# Nanobody variants against ribosomal protein uL23

The target is large ribosomal subunit protein uL23 from Enterococcus faecalis.

Target sequence: MELLDVIKRPVITEKSMLAMDEKKYTFEVDTRANKTLVKQAVESAFDVKVANVNILNVRPKFKRMGKYAGYTKKRRKAIVTLTEDSKEIQLFEAAE

Starting nanobody, numbered sequentially along the chain: EVQLLESGGGLVQPGGSLRLSCAASGFTFSSSSMSWVRQAPGKGPEWVSGIHYDGDSIYYADSVKGRFTISRDNSKNTLYLQMNSLRAEDTAVYYCAKLVWDIAEGQIKEYRGQGTLVTVSS

This is the structural model for those sequences.
């Protein structure tokens, strides 16, 4: 697996945005990714130093959305904590 | 524009050694983490090794650990891969690679050069 395939997208919620003040960032990652791969991918893609990675597994759940029904996909999330001396990850352009 | 140029590939016998080089330009190499990726004939790309921008963290795929050594010279904007104890399964095109977070598209992109061919055969 390439490091390119490890990180799918950042997870942006009110909680995850508040956590960025503590240098914690949440990503959806490949379901085969482990802590080591996530650390390597984040450090490589953002040029930062990672102190810790916490993995969360999101199980498939049955959902009904109007006339459609089905299971949600299995998902894996990672909460990445940077070292204190690391630069921050800039996910969005700064406002002028 | 990011430009990466690999060199140093060639034909070598099993057990032999090669040193690959990657010349980088168009970005601040000394603040960029770098990696090596290889692609064997008929197979998908495989990550080989990575190194932090200041050289303090170095990572290897299990298939090459103990045989390959990644290094960098930030004063020359050059990334290296020393390959020892080469095996036939190491035959591949080797690419120097850089990952970038693309803010405008909200996705990670990979830049890599044209690659350099390493053939390990008796």
């Amino acid at each position: 697996m390439e490091l390119l395939d490890v990180i799918k997208r950042p997870v942006i919620t009110e909680k995850s945005m508040l956590a960025m003040d503590e240098k914690k960032y949440t990503f959806e990652v490949d379901t085969r990714a482990n802590k080591t791969l996530v650390k390597q991918a984040v450090e490589s893609a953002f040029d930062v130093k990672v102190a810790n990675v916490n993995i969360l597994n999101v199980r498939p759940k049955f959902k009904r959305m109007g006339k459609y029904a089905g299971y949600t996909k299995k998902r894996r999330k990672a909460i990445v904590t940077l070292t204190e001396d690391s630069k921050e990850i800039q996910l969005f352009e700064a406002a002028e | 524009e990011v430009q990466l140029l690999e060199s140093g590939g060639g034909l070598v016998q099993p057990g032999g050694s090669l040193r690959l080089s990657c010349a980088a330009s168009g970005f601040t190499f000394s603040s960029s983490s770098m990696s090596w990726v290889r692609q064997a004939p008929g197979k998908g790309p495989e990550w080989v090794s990575g190194i932090h921008y200041d050289g303090d963290s170095i990572y290897y795929a299990d298939s090459v650990k103990g045989r390959f050594t990644i290094s960098r010279d930030n004063s020359k904007n050059t990334l290296y891969l020393q390959m020892n104890s080469l095996r036939a399964e190491d035959t591949a095109v080797y690419y120097c690679a850089k990952l970038v977070w693309d803010i405008a598209e909200g996705q990670i992109k990979e830049y890599r050069g044209q690659g350099t061919l390493v053939t390990v055969s008796s």

All structures and binding outcomes here come from computation, not measurement.

## CDR3 and the neighboring loops

The first variant of the starting nanobody, our initial baseline, is Asp56Gln/Trp101Phe/Ile108Tyr. Asp56 in CDR2 forms a salt bridge with target Lys49. In CDR3, Trp101 lies against target Pro10, Phe46 and Leu91 and hydrogen-bonds to the Leu91 backbone, while Ile108 meets target Leu4, Ile7 and Ala45.

The calculation strongly disfavors this variant and gives no reliable binding geometry. Phenylalanine lacks the indole NH, and tyrosine may crowd the isoleucine's site, but their effects cannot be separated from the lost charge.

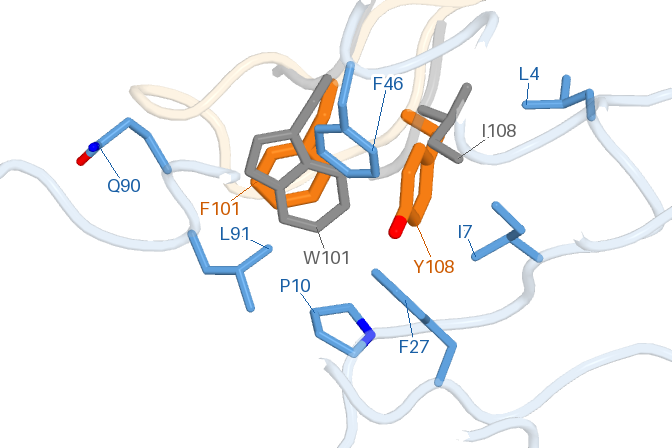
Ile108Tyr and Trp101Phe near target Leu4, Ile7, Pro10, Phe46 and Leu91, with old side chains gray, new ones orange and target residues blue. Here and below, any dashes link polar atoms that lie close in one sampled model; the description keeps to bonds found in a majority of the models.

His52Asp/Tyr59Lys/Leu99Trp/Lys109Val changes the same two loops. His52 touches target Glu43 and Lys49 and hydrogen-bonds to the Val48 backbone, and Tyr59 contacts target Gln40 and Glu43. Leu99 sits among target Leu3, Leu4, Ser44 and Ala45, whereas Lys109 only grazes Leu4. By the model, this variant is much less likely to bind. It cannot be placed with confidence, perhaps because tryptophan overfills the leucine's site or Asp52 repels target Glu43.

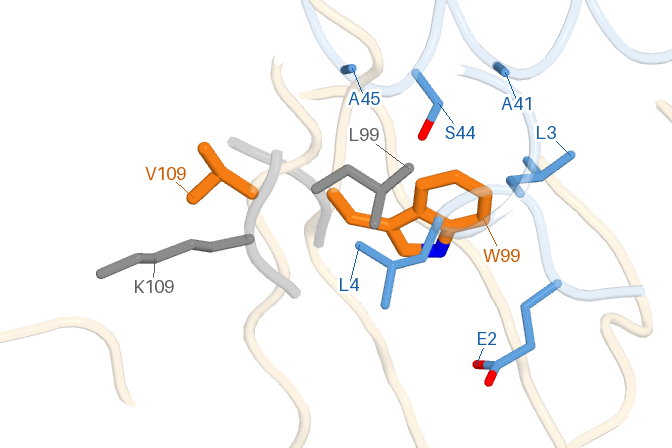
Leu99Trp and Lys109Val laid onto the baseline pose, near target Leu3, Leu4, Ser44 and Ala45.

In Ser33Ala/Lys98Ile/Lys109Pro, CDR1 gives up a serine that rests on target Ser44 and bonds through its backbone to target Asp47. CDR3 gives up Lys98, a salt-bridge partner of that aspartate, and the peripheral Lys109. The combination is predicted to be very damaging, and no dependable complex emerges. Losing the charge pair could matter, as could proline's restriction of the loop backbone.

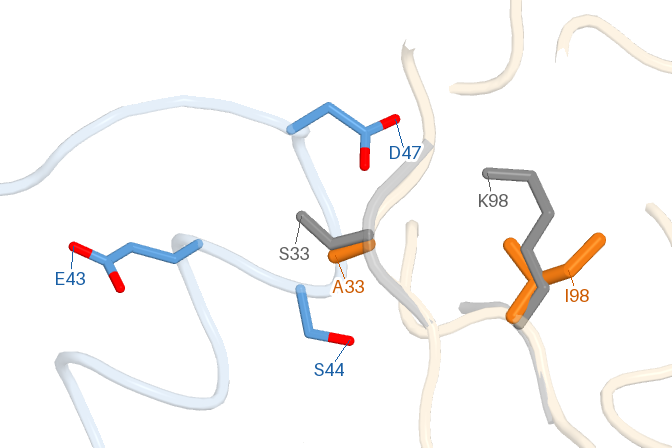
Ser33Ala and Lys98Ile superimposed on the baseline pose, beside target Glu43, Ser44 and Asp47.

Ser33Tyr/Tyr53Trp/Trp101Met/Lys109Ile replaces Ser33 and Tyr53 beside target Asp47, Trp101 against target Phe46 and Leu91, and Lys109 near target Leu4. These substitutions are expected to hurt badly. The binding mode is unresolved, though added bulk near the aspartate and removal of the indole are both plausible causes.

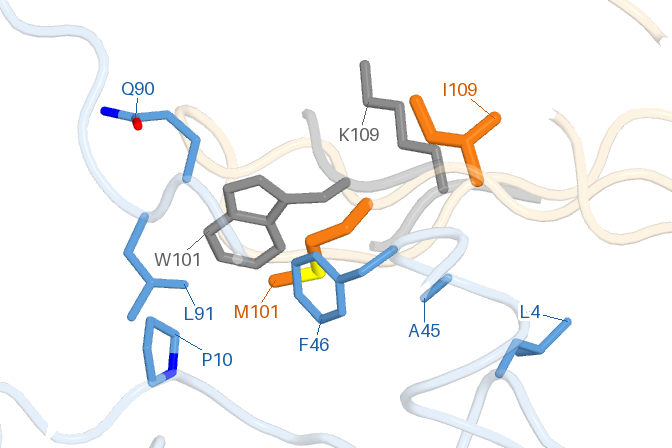
Trp101Met and Lys109Ile with target Leu4, Pro10, Phe46 and Leu91.

Tyr53Arg/Val100Tyr/Lys109Leu exchanges the CDR2 ring that lies on target Asp47, along with CDR3 residues that skim target Ala45 and Leu4. The modelled interaction gets weaker. Tyr100 remains marginal and Leu109 makes no lasting contact, but Arg53 comes close to target Lys87. Repulsion between those positive charges is a reasonable explanation, despite the acidic residue nearby.

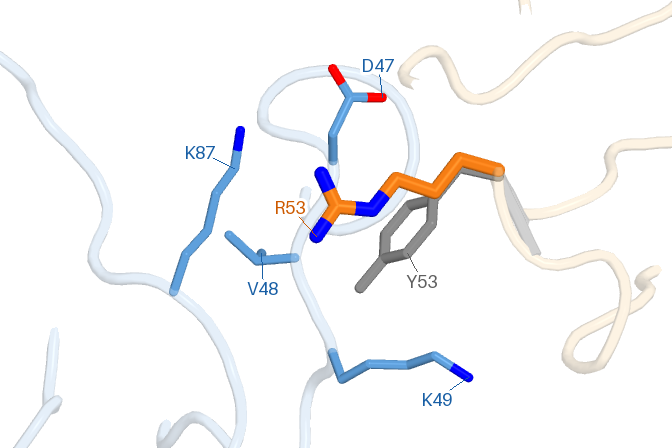
Tyr53Arg with target Asp47, Val48, Lys49 and Lys87.

Leu99Ile/Ile103Asn/Ile108Asp lies entirely in CDR3. Leu99 and Ile108 share the patch around target Leu4 and Ala45, and Ile103 leans on target Phe92 and Glu93. The variant is heavily disfavored by the calculation, with no trustworthy placement. Polar groups are costly to bury against nonpolar surfaces, which may be the problem, although the altered branching at 99 could contribute.

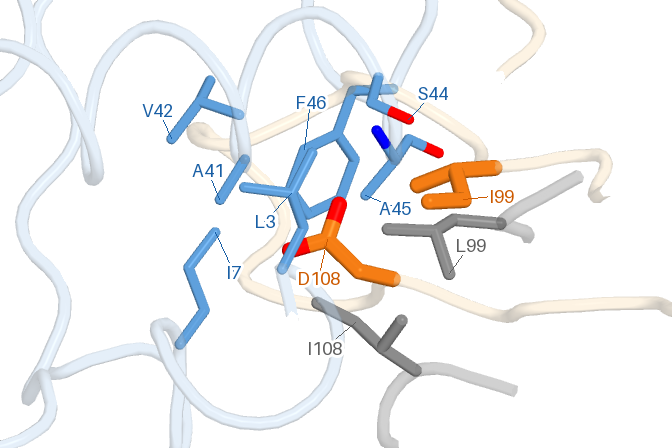
Leu99Ile and Ile108Asp overlaid on the baseline pose, among target Leu3, Ile7, Ser44, Ala45 and Phe46.

Ser31Gly/Trp101Met alters a CDR1 serine that only brushes target Asp47 and the tryptophan that covers target Pro10, Phe46 and Leu91. Predicted binding becomes far less likely, and no clear pose remains. The tryptophan is the stronger suspect, since methionine supplies neither its broad face nor its side-chain hydrogen bond. Glycine might also loosen CDR1.

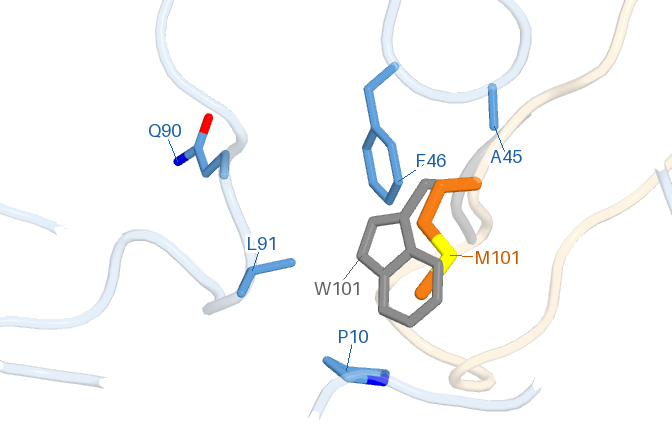
Trp101Met beside target Pro10, Ala45, Phe46, Gln90 and Leu91.

## The edges of the interface

Ser31Tyr/Tyr59Asp/Ile103Phe/Glu110Arg spans all three loops. Ser31 is near target Asp47, Tyr59 hydrogen-bonds to target Glu43, Ile103 meets target Phe92 and Glu93, and Glu110 touches target Leu4 close to the like-charged Glu2.

The set is predicted to be tolerated, with essentially no change, so the starting design remains the baseline. Arg110 now pairs with target Glu2, and Asp59 trades the Glu43 bond for a salt bridge to target Lys39 and a hydrogen bond to Gln40. Phe103 spreads across target Gln90 through Glu93, while Tyr31 stays peripheral. These added contacts do not explain the flat result.

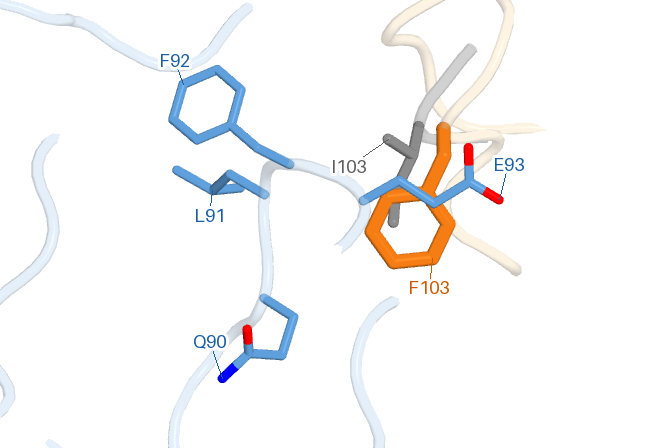
Ile103Phe alongside target Gln90, Leu91, Phe92 and Glu93.

## CDR1 and the surface around target Ser44

Ser32Asn/Ser35Tyr changes two CDR1 serines: Ser32 hardly reaches target Asp47, and Ser35 has no consistent partner. The calculation favors the pair, which becomes the baseline. Asn32 is still marginal, but Tyr35 now rests against target Leu3 and Ser44, suggesting that its ring fills unused space. Elsewhere, binder Tyr59 gains contact with target Lys39, and binder Lys98 loses its salt bridge to target Asp47.

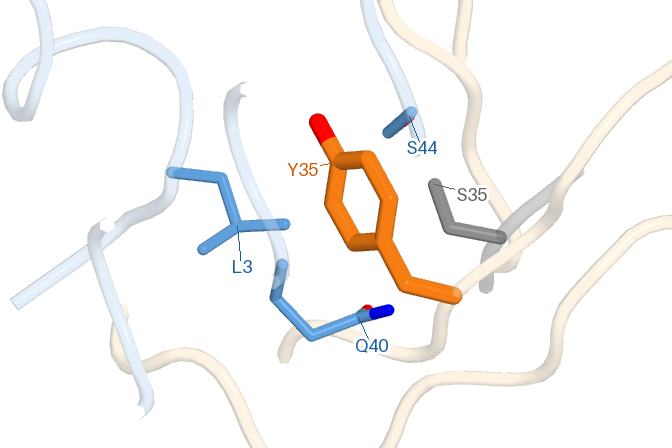
Ser35Tyr with target Leu3, Gln40 and Ser44.

Asn32Ile/Asp56Asn/Val100Tyr replaces light contacts with target Asp47 and Ala45, at 32 and 100 respectively, and neutralizes an aspartate paired with target Lys49. This is expected to help, and all three substitutions enter the baseline. Ile32 settles against target Asp47, Asn56 disengages, and Tyr100 makes little contact. Binder Ser33 and Lys98 gain hydrogen bonds to target Ser44, so better seating on that helix may outweigh the missing salt bridge.

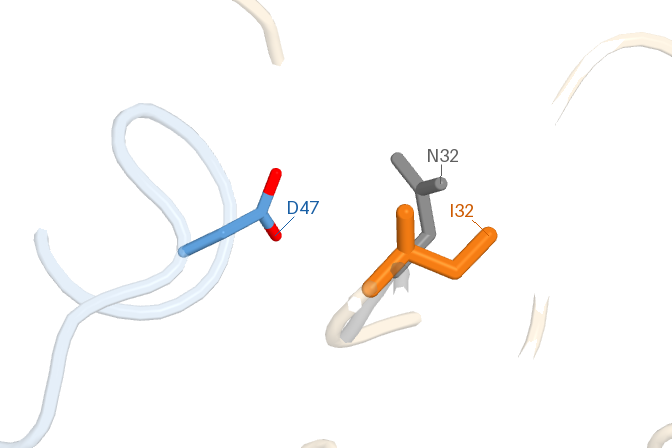
Asn32Ile next to target Asp47.

Tyr35Ser/Ile108Val shortens the side chain on target Leu3 and Ser44, and the one now touching target Ile7 and Phe46. The modelled interaction weakens, and the baseline stays. Val108 still finds target Leu4, Ile7 and Ala45, whereas Ser35 holds no contact and binder Ser33 loses its bond to target Ser44. That supports a role for the ring at 35 without isolating it.

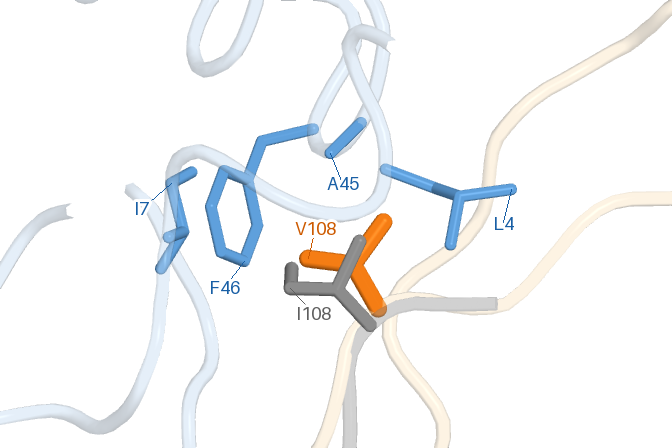
Ile108Val among target Leu4, Ile7, Ala45 and Phe46.

Ser33Leu/Gly50Ser/His52Arg/Lys98Asn centers on the end of the target helix. In this baseline, Ser33 and Lys98 both bond to target Ser44 and Asp47, Gly50 lies just beside target Gln40, and His52 bonds to the target Val48 backbone. The changes are predicted to be severely damaging. No convincing complex forms in the model, possibly because larger side chains disrupt this close polar fit while Asn98 removes a charge.

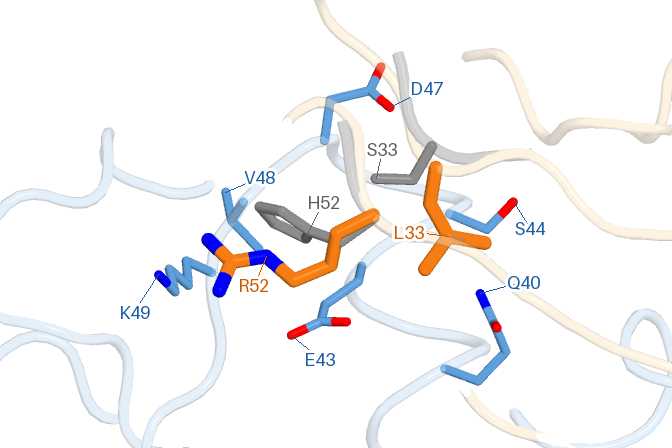
His52Arg and Ser33Leu laid onto the baseline pose, near target Glu43, Ser44, Asp47, Val48 and Lys49.

Ile32His/Tyr53Arg/Tyr100Met/Glu110Leu replaces Ile32 and Tyr53 on target Asp47, Tyr100 at the fringe of target Ala45, and Glu110 by target Glu2 and Leu4. The model finds this variant much less likely to bind and leaves its orientation uncertain. Arg53 may again meet repulsion from target Lys87, but no contacts are available to account for the larger drop.

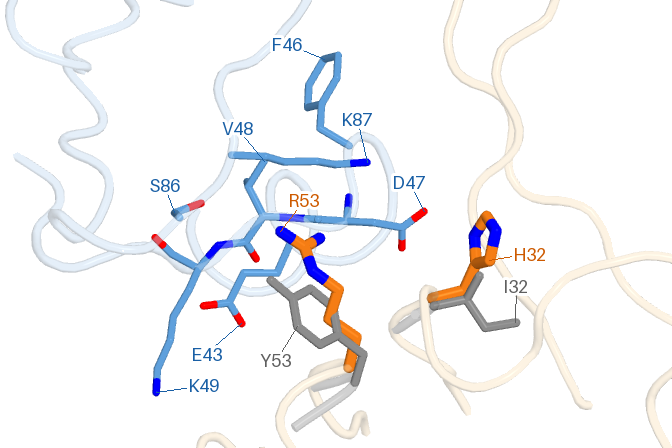
Tyr53Arg and Ile32His superimposed on the baseline pose, with target Asp47, Val48, Lys49 and Lys87.

Ser33His/Tyr35Phe enlarges the serine whose backbone bonds to target Ser44 and Asp47, and removes the hydroxyl from the ring on target Leu3 and Ser44. The modelled interaction gets much weaker. Phe35 keeps the ring's contacts, but His33 presses against target Glu43 and Ser44 without those backbone bonds. Binder His52 and Tyr53 also lose contacts, which points to crowding at 33, though the hydroxyl may matter too.

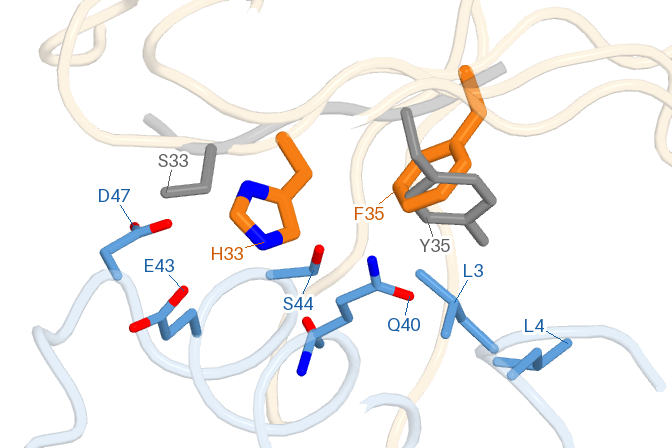
Ser33His and Tyr35Phe near target Leu3, Glu43, Ser44 and Asp47.

Ser31Val/Ser33Gly alters the glancing contact with target Asp47 at 31 and removes the side chain beside target Ser44 at 33. The calculation disfavors it. Val31 remains peripheral, and Gly33 keeps the backbone bond to target Asp47 but loses the one to Ser44. Binder Tyr53 also comes away from target Asp47 and Val48, perhaps because a more flexible CDR1 supports its neighbor less well.

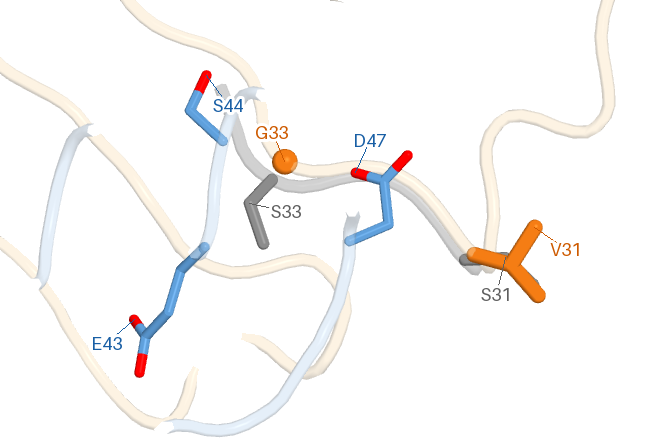
Ser33Gly and Ser31Val with target Glu43, Ser44 and Asp47.

## CDR2 opposite target Glu43 and Lys49

Ile32Asn/Asp54Ser/Asn56Asp/Ser57Asn is made on the baseline carrying Ile32, Tyr35, Asn56 and Tyr100. There, Ile32 touches target Asp47, Asp54 pairs with target Lys49, Asn56 has no steady partner, and Ser57 only grazes that lysine.

The variant is predicted to be advantageous and becomes the baseline. Asp56 takes over the salt bridge to target Lys49, while Asn32 and Ser54 make only faint contact. Asn57 hydrogen-bonds to target Glu43 and the Val50 backbone, and the binder's Gly50 backbone bonds to target Gln40. The gain plausibly comes from extending the polar network while keeping the lysine paired.

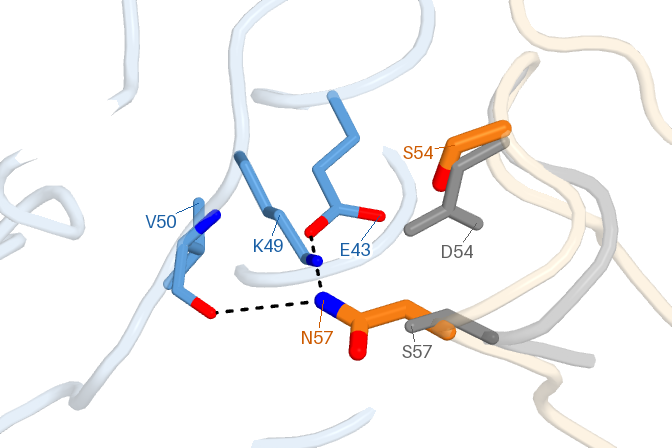
Ser57Asn and Asp54Ser beside target Glu43, Lys49 and Val50.

## The whole interface

That variant is the best overall and is far more likely to bind than the start, by the model. Its confidently predicted complex carries Ser32Asn/Ser35Tyr/Asp54Ser/Ser57Asn/Val100Tyr, with position 56 back at aspartate.

Final sequence: EVQLLESGGGLVQPGGSLRLSCAASGFTFSSNSMYWVRQAPGKGPEWVSGIHYSGDNIYYADSVKGRFTISRDNSKNTLYLQMNSLRAEDTAVYYCAKLYWDIAEGQIKEYRGQGTLVTVSS

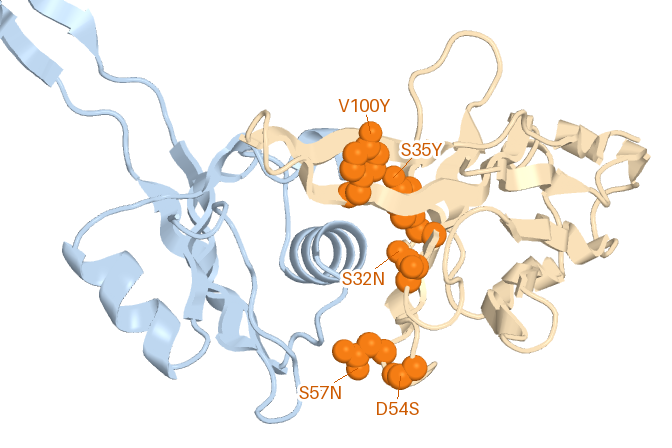
The final complex, with the target pale blue, the binder pale orange and side chains that differ from the start as orange spheres.

The predictions favor a hydrophobic CDR3 face: Leu99 against target Leu3, Leu4 and Ala45, Ile108 by target Ile7, and Trp101 across target Pro10, Phe46 and Leu91. Binder position 103 appears to accept isoleucine or phenylalanine against target Phe92. Tyr35 and framework Trp47 add aromatic cover around target Leu3.

Around the end of the target helix, they favor a close polar fit. That means a small serine at binder position 33, His52 bonding to the target Val48 backbone, and Tyr53 and Lys98 beside target Asp47. CDR2 also supplies an aspartate for target Lys49, plus Asn57 and Tyr59 as hydrogen-bond donors to target Glu43.

Because the substitutions come in groups, these preferences are inferences. The predictions argue against replacing binder Trp101 or Ser33, reshaping Leu99, putting charge or an aromatic ring at 108, cutting Tyr35 back to serine, or placing arginine at 53 near target Lys87.